The target was a 4a-hydroxytetrahydrobiopterin dehydratase from Candidatus Amesbacteria, possibly a single domain of the full protein. The site lay on a helix near its C-terminus, the loop leading into that helix, and the neighbouring N-terminal segment. The binder was a nanobody, numbered here sequentially along its chain.

Target sequence: MVDDWKPEKGKLVRELILEDFDAAVKLVNRIAVIAGELDHHPDIRIYDYKKLRIELYSHKEKRVTEKDWELAQRIEELLQFNGGQVKA

Starting nanobody: QVQLVESGGALVQPGGSLRLSCAASGFTIKNGLKRWYRQAPGKEREWVAGMTSSGGFTSYEDSVKGRFTISRDDARNTVYLQMNSLKPEDTAVYYCNVFSRGNYWGQGTQVTVSS

The two are predicted to dock like this:
């Protein structure tokens, strides 16, 4: 089973372990570009040195909406395009 | 060759039910993000439902919540949309979308709800 996004309190959540802190920051910066293009922004947390948590949710609608699914797809494209060096 | 094919669209009366199928070939849906969209004549395509790769999380557009259910059968490599309590406003061409190492769309299936 490959489950890239998991439910948590009604949100879509992606947990990643990167090579190091610099890799996590670089990925966050690429996600920020996508979020700006979509005018829809995730919650992002870098923690424990190289772990990255991404939460998708639409606060106005109080649920996961089309914009969240679109953002999830764009993030997955980014992860696949960069060689797939991502661990859950 | 990669393909998504929707089926199950029909003419039904208000209050009726339909189940749409979206069969994938040339790739597996198990690891893909799965979504249904619809487009009524003269309107933009709108999102209807989404499901994570595991099927553990689903969400729906407000107007269909409680009436429509997205599901999948990994063994048959197929995504479904169960549509209950159909209304004339649900009349549209329904499209299946799966993102799994590529972004795949079906050709659509027509659902018409009319007395």
């Amino acid at each position: 089973m490959v489950d890239d996004w998991k439910p948590e309190k009604g949100k879509l959540v992606r947990e990643l372990i990167l090579e190091d802190f610099d890799a996590a920051v670089k990925l966050v910066n690429r996600i920020a570009v996508i979020a700006g293009e979509l005018d829809h922004h995730p919650d992002i947390r870098i923690y424990d040195y190289k772990k990255l948590r991404i939460e998708l949710y639409s606060h106005k609608e109080k649920r996961v909406t089309e914009k969240d699914w679109e953002l999830a797809q764009r993030i997955e494209e980014l992860l696949q395009f960069n060689g797939g060096q991502v661990k859950a | 060759q990669v393909q998504l094919v929707e089926s199950g669209g029909a003419l039904v009366q208000p209050g009726g039910s339909l189940r749409l199928s979206c069969a994938a070939s040339g790739f597996t849906i198990k690891n893909g993000l799965k979504r249904w969209y619809r487009q009524a004549p003269g309107k933009e395509r709108e999102w209807v439902a989404g499901m994570t790769s595991s099927g553990g999380f689903t969400s729906y557009e407000d107007s269909v919540k409680g009436r429509f259910t997205i599901s999948r059968d990994d063994a048959r490599n197929t995504v479904y949309l169960q549509m209950n309590s159909l209304k004339p406003e649900d009349t549209a061409v329904y499209y299946c979308n799966v993102f799994s190492r590529g972004n795949y769309w079906g050709q659509g299936t027509q659902v018409t709800v009319s007395s």

All structures and effects on binding were estimated by computation, and none was measured. Initially, the binder's R35, W47, T52, F57 and S59 surrounded target W69. Further along the helix, binder L33, R35 and F99 met target Q73, while binder D62 formed a salt bridge with target R63 in the loop.

## Step 1: G56V

G56V, in CDR2, ranked lower than the starting sequence. The glycine had only grazed target P7, and with valine no reliable complex was predicted. A branched side chain may have restricted the loop's backbone.

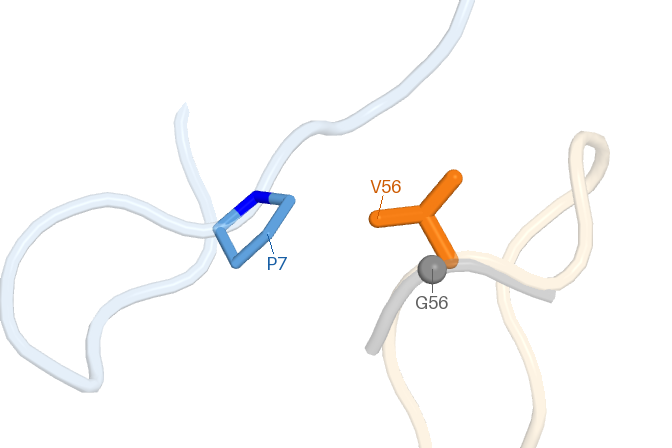
G56V beside target P7, with the old side chain gray, the new one orange and target residues blue. Here and below, any dashes link polar atoms that lie close in one sampled model; the text goes by what most predictions agree on, which may be fewer bonds.

## Step 2: N103D

The CDR3 substitution N103D made the modelled interaction much stronger, and the variant became the parent sequence. Asparagine had scarcely reached target Q73, whereas aspartate hydrogen-bonded to it, plausibly because a carboxylate is a good acceptor for the glutamine amide. Binder S53 also gained packing against target D4.

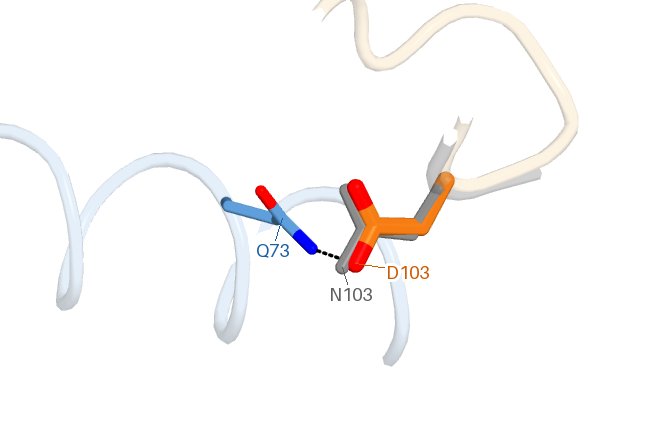
N103D with target Q73.

## Step 3: G55E

With G55E in CDR2, the design was predicted to bind worse. Neither residue made a lasting target contact, but binder S53 and S54 lost their backbone hydrogen bonds to target D4, suggesting a disturbed loop.

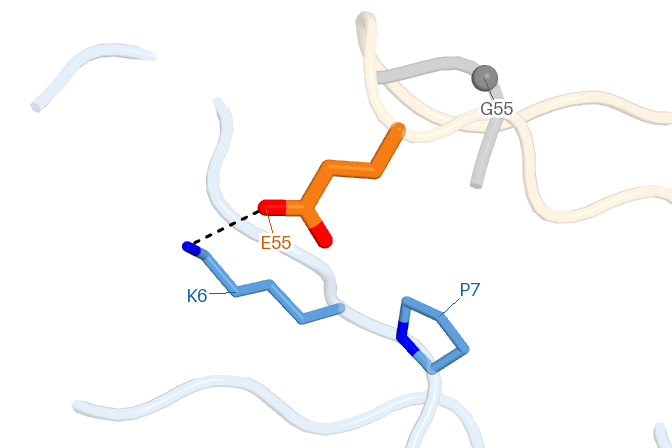
G55E near target K6 and P7, with the old binder overlaid on the new pose.

## Step 4: F99R

F99R ranked far lower. The CDR3 phenylalanine had lain against target Q73, E76, E77 and Q80, and arginine gave no dependable pose. Despite the nearby acids, this surface apparently suited a flat ring better than a flexible cation.

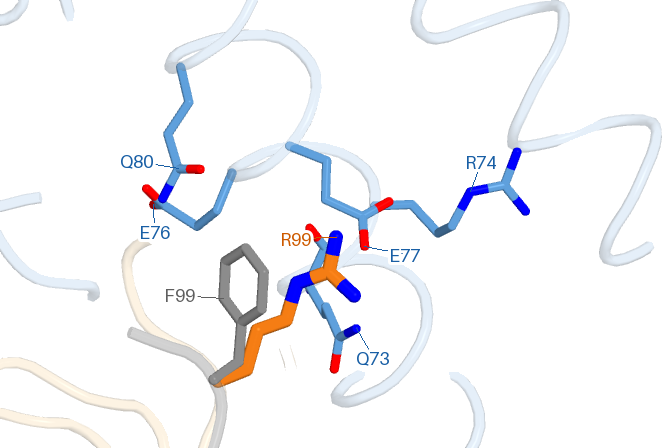
F99R, overlaid on the earlier pose, with target Q73, R74, E76, E77 and Q80.

## Step 5: N97D

The modelled interaction weakened with N97D, at the base of CDR3. Both residues only brushed target Q73, so the added charge found no partner. Binder S53 lost its packing on target D4 and S54 a hydrogen bond to it, distant changes with no evident cause.

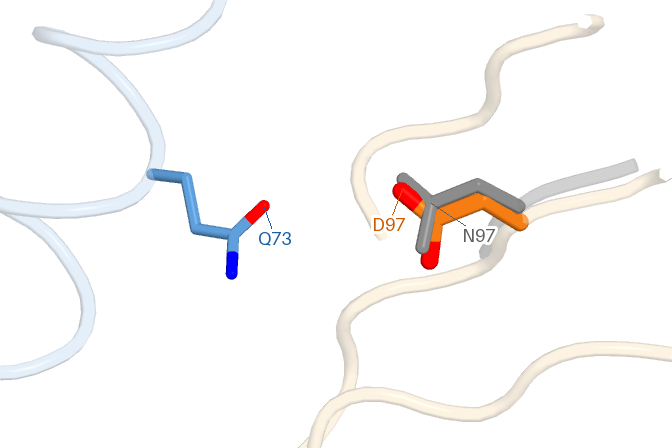
N97D with target Q73.

## Step 6: T52I/G55E/R101G

T52I/G55E/R101G was predicted to bind far better and became the parent sequence. In CDR2, isoleucine kept threonine's contacts with target W5 and W69 and also reached L12, a natural fit for a nonpolar side chain. Binder E55 now rested on target P7, while CDR3 position 101 remained at the fringe of Q80.

Binder N31 gained packing on target D3, and L33 on V2 and W69, although S53 let go of D4. No single substitution could be credited, but the contrast with step 3 suggested that the effect of G55E depended on its context.

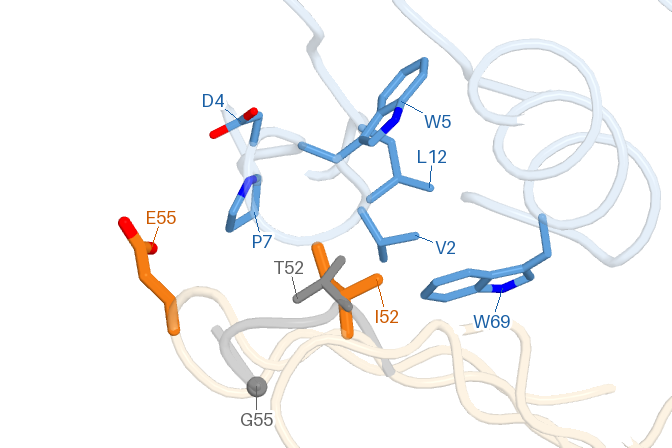
T52I and G55E with target V2, D4, W5, P7, L12 and W69.

## Step 7: G32V/R35I/M51I

G32V/R35I/M51I ranked well below the parent sequence, and no reliable pose emerged. In CDR1, G32 had skimmed target V2, while R35 had packed on W69 and hydrogen-bonded to Q73. M51 in CDR2 had been marginal to W69. Losing the arginine was a plausible cause, though not an isolated one.

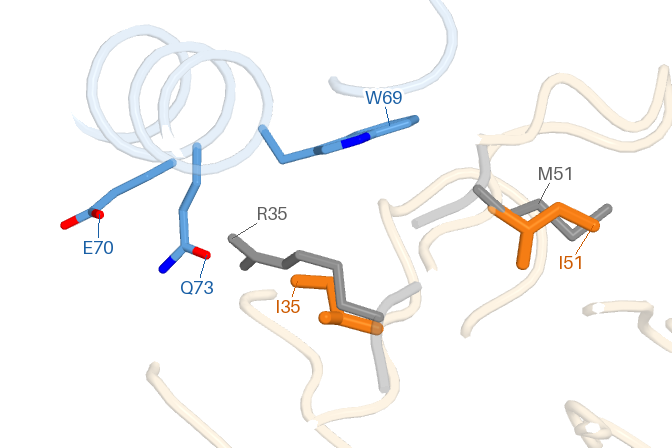
R35I and M51I, overlaid on the earlier pose, with target W69, E70 and Q73.

## Step 8: L33S/M51F/S54Q

Predicted binding was much worse for L33S/M51F/S54Q, which lacked a credible pose. L33 in CDR1 had covered target V2, W69, A72 and Q73, a patch that small, polar serine would fill poorly. M51 and S54 had made only glancing contacts, but enlarging them could also have distorted CDR2.

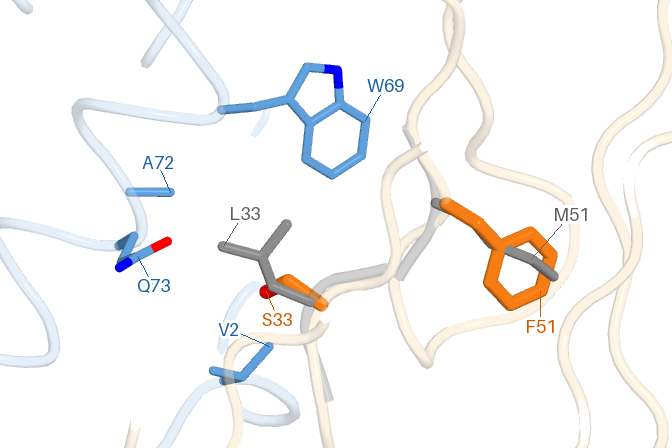
L33S and M51F, overlaid on the earlier pose, with target V2, W69, A72 and Q73.

## Step 9: R35V/G50T/F57D

R35V/G50T/F57D greatly weakened the modelled interaction, and the binder adopted a different pose. Binder V35 had no steady contact, and CDR2 position 50 moved from the edge of target W69 onto P7. F57 had spanned target P7, G10, L12, V64 and W69, whereas D57 lay against K6 and P7, forming a salt bridge with the lysine. That ion pair apparently could not offset the lost packing.

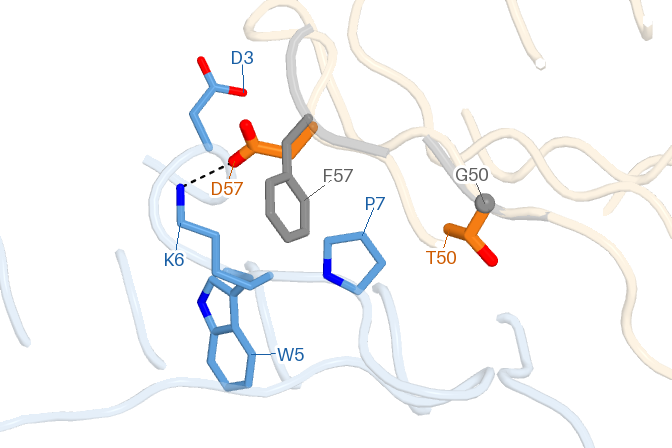
F57D and G50T with target D3, W5, K6 and P7, the old binder overlaid on the new pose.

## Step 10: R35K

Although chemically conservative, R35K ranked far lower. Lysine kept the hydrogen bond to target Q73 but lost the packing on W69, suggesting that arginine's flat guanidinium group mattered beyond its charge. Binder I52 gained contact with target K6, and D103 came close to the like-charged target E77.

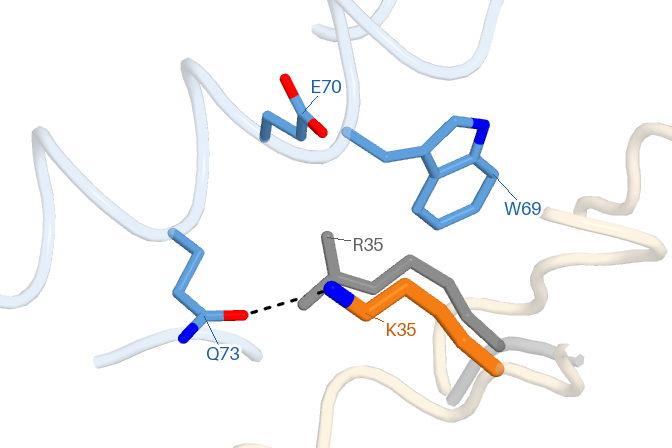
R35K with target W69, E70 and Q73.

## Step 11: M51W

M51W was predicted to bind much worse. Tryptophan, like methionine, hardly met target W69, so its bulk probably acted by reshaping the binder. Binder L33 lost packing on target V2 and Q73, and R35 on W69. New contacts from I52 to target V2 and from the S54 backbone to D3 did not appear to compensate.

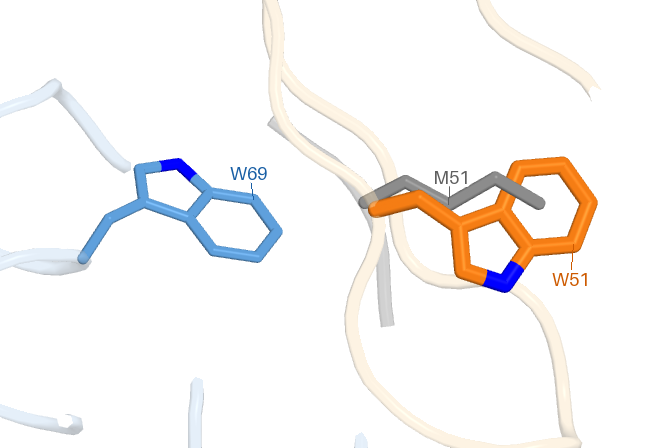
M51W with target W69.

## Step 12: F99Y

F99Y left the ranking essentially unchanged and was not carried forward. Tyrosine retained the packing on target V2, Q73 and E77, lost that on E76, and hydrogen-bonded to Q80. Either aromatic ring seemed adequate here.

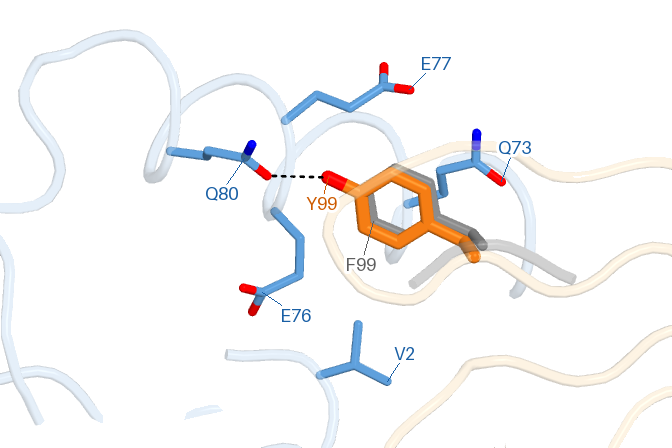
F99Y with target V2, Q73, E76, E77 and Q80.

## Step 13: I29V/I52T/G101R

The modelled interaction became much weaker with I29V/I52T/G101R. Binder T52 still touched target W69 and hydrogen-bonded to the W5 backbone, but lost isoleucine's packing on W5 and L12. CDR1 position 29 stayed off the target, and position 101 remained peripheral to Q80. The contacts pointed to position 52, without separating it from the other substitutions.

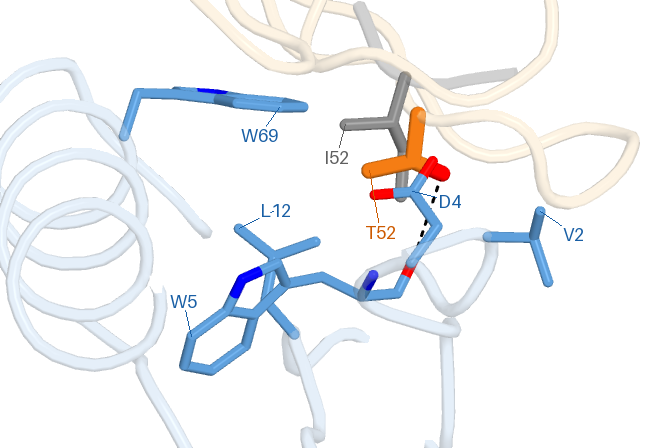
I52T with target V2, D4, W5, L12 and W69.

## Step 14: E55L

E55L ranked far below the parent sequence. Leucine failed to keep glutamate's contact with target P7, and binder R35 lost its packing on W69, although I52 gained packing on target V2 and S59 on W69. Extra hydrophobicity at this loop position thus seemed to rearrange the interface.

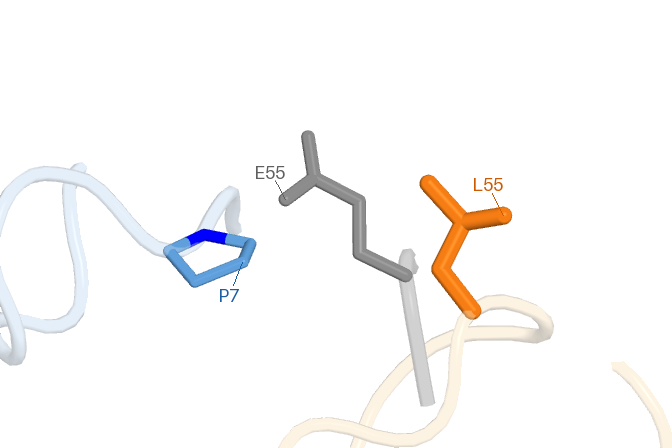
E55L with target P7.

## Step 15: F57W

With F57W, the design was predicted to bind far worse. No dependable pose was found, suggesting that the hollow between target P7, G10, L12, V64 and W69 accommodated phenylalanine but not a larger ring.

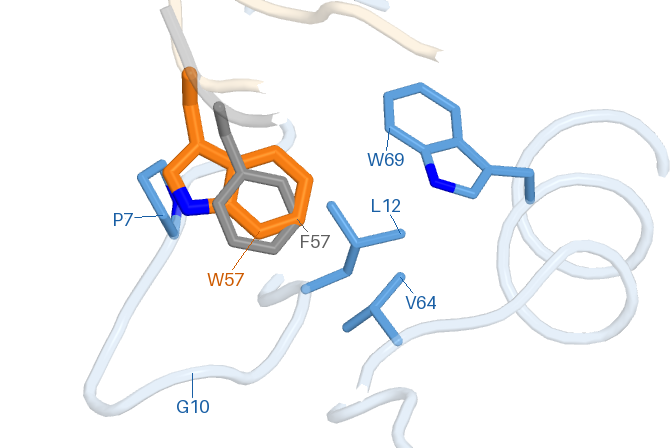
F57W with target P7, G10, L12, V64 and W69.

## Step 16: G101S

G101S ranked about level with the parent sequence, which was retained. Glycine had just reached target Q80 and serine made no persistent contact, consistent with a position at the rim of the interface.

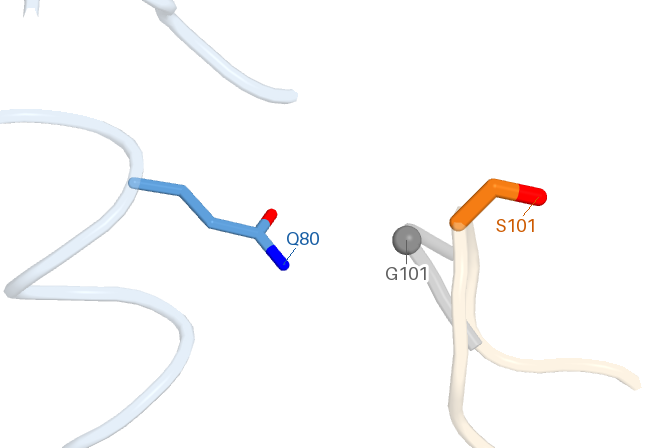
G101S with target Q80.

## Step 17: G50L

G50L made the modelled interaction far weaker. The glycine had sat at the edge of target W69, and leucine gave no reliable complex. The absence of a side chain had probably left room for the tryptophan.

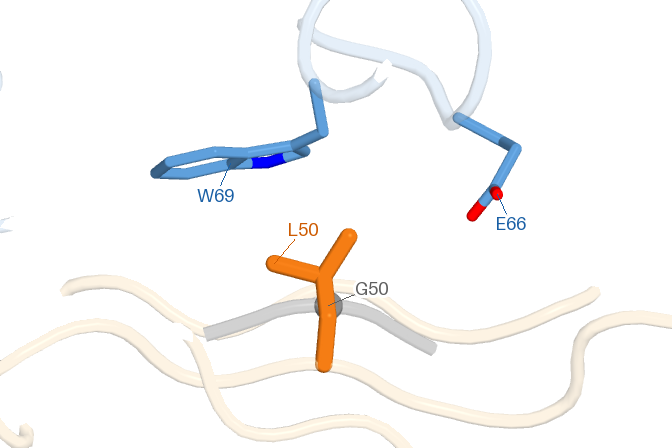
G50L with target E66 and W69.

## The design and its target

The best design overall carried T52I/G55E/R101G/N103D. It ranked far higher than the start, and its interface was predicted with confidence.

Its sequence: QVQLVESGGALVQPGGSLRLSCAASGFTIKNGLKRWYRQAPGKEREWVAGMISSEGFTSYEDSVKGRFTISRDDARNTVYLQMNSLKPEDTAVYYCNVFSGGDYWGQGTQVTVSS

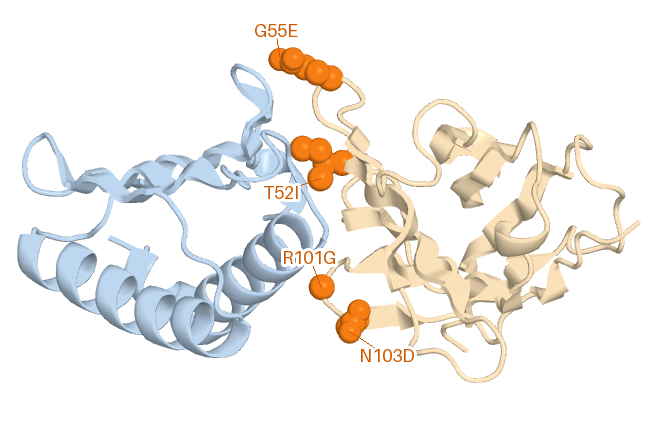
The final complex, with the target pale blue, the binder pale orange and side chains that differ from the start as orange spheres.

The predictions favored a binder that enclosed target W69, with arginine at position 35, phenylalanine at 57 and room left by glycine at 50. Nonpolar L33 and I52 also suited this surface, though they were varied only in combination. Along the helix, the models preferred aspartate at 103 to hydrogen-bond with target Q73, and phenylalanine or tyrosine at 99. Glutamate at 55, against target P7, was favored only alongside the other step 6 substitutions. Binder W47, S59, Y60 and D62 held the region around target R63 to W69 but were never varied.

The predictions disfavored added bulk at binder positions 50, 51, 56 and 57, leucine at 55, and lysine at 35. They also argued against charges that displaced aromatic packing or, as at position 97, lacked a partner.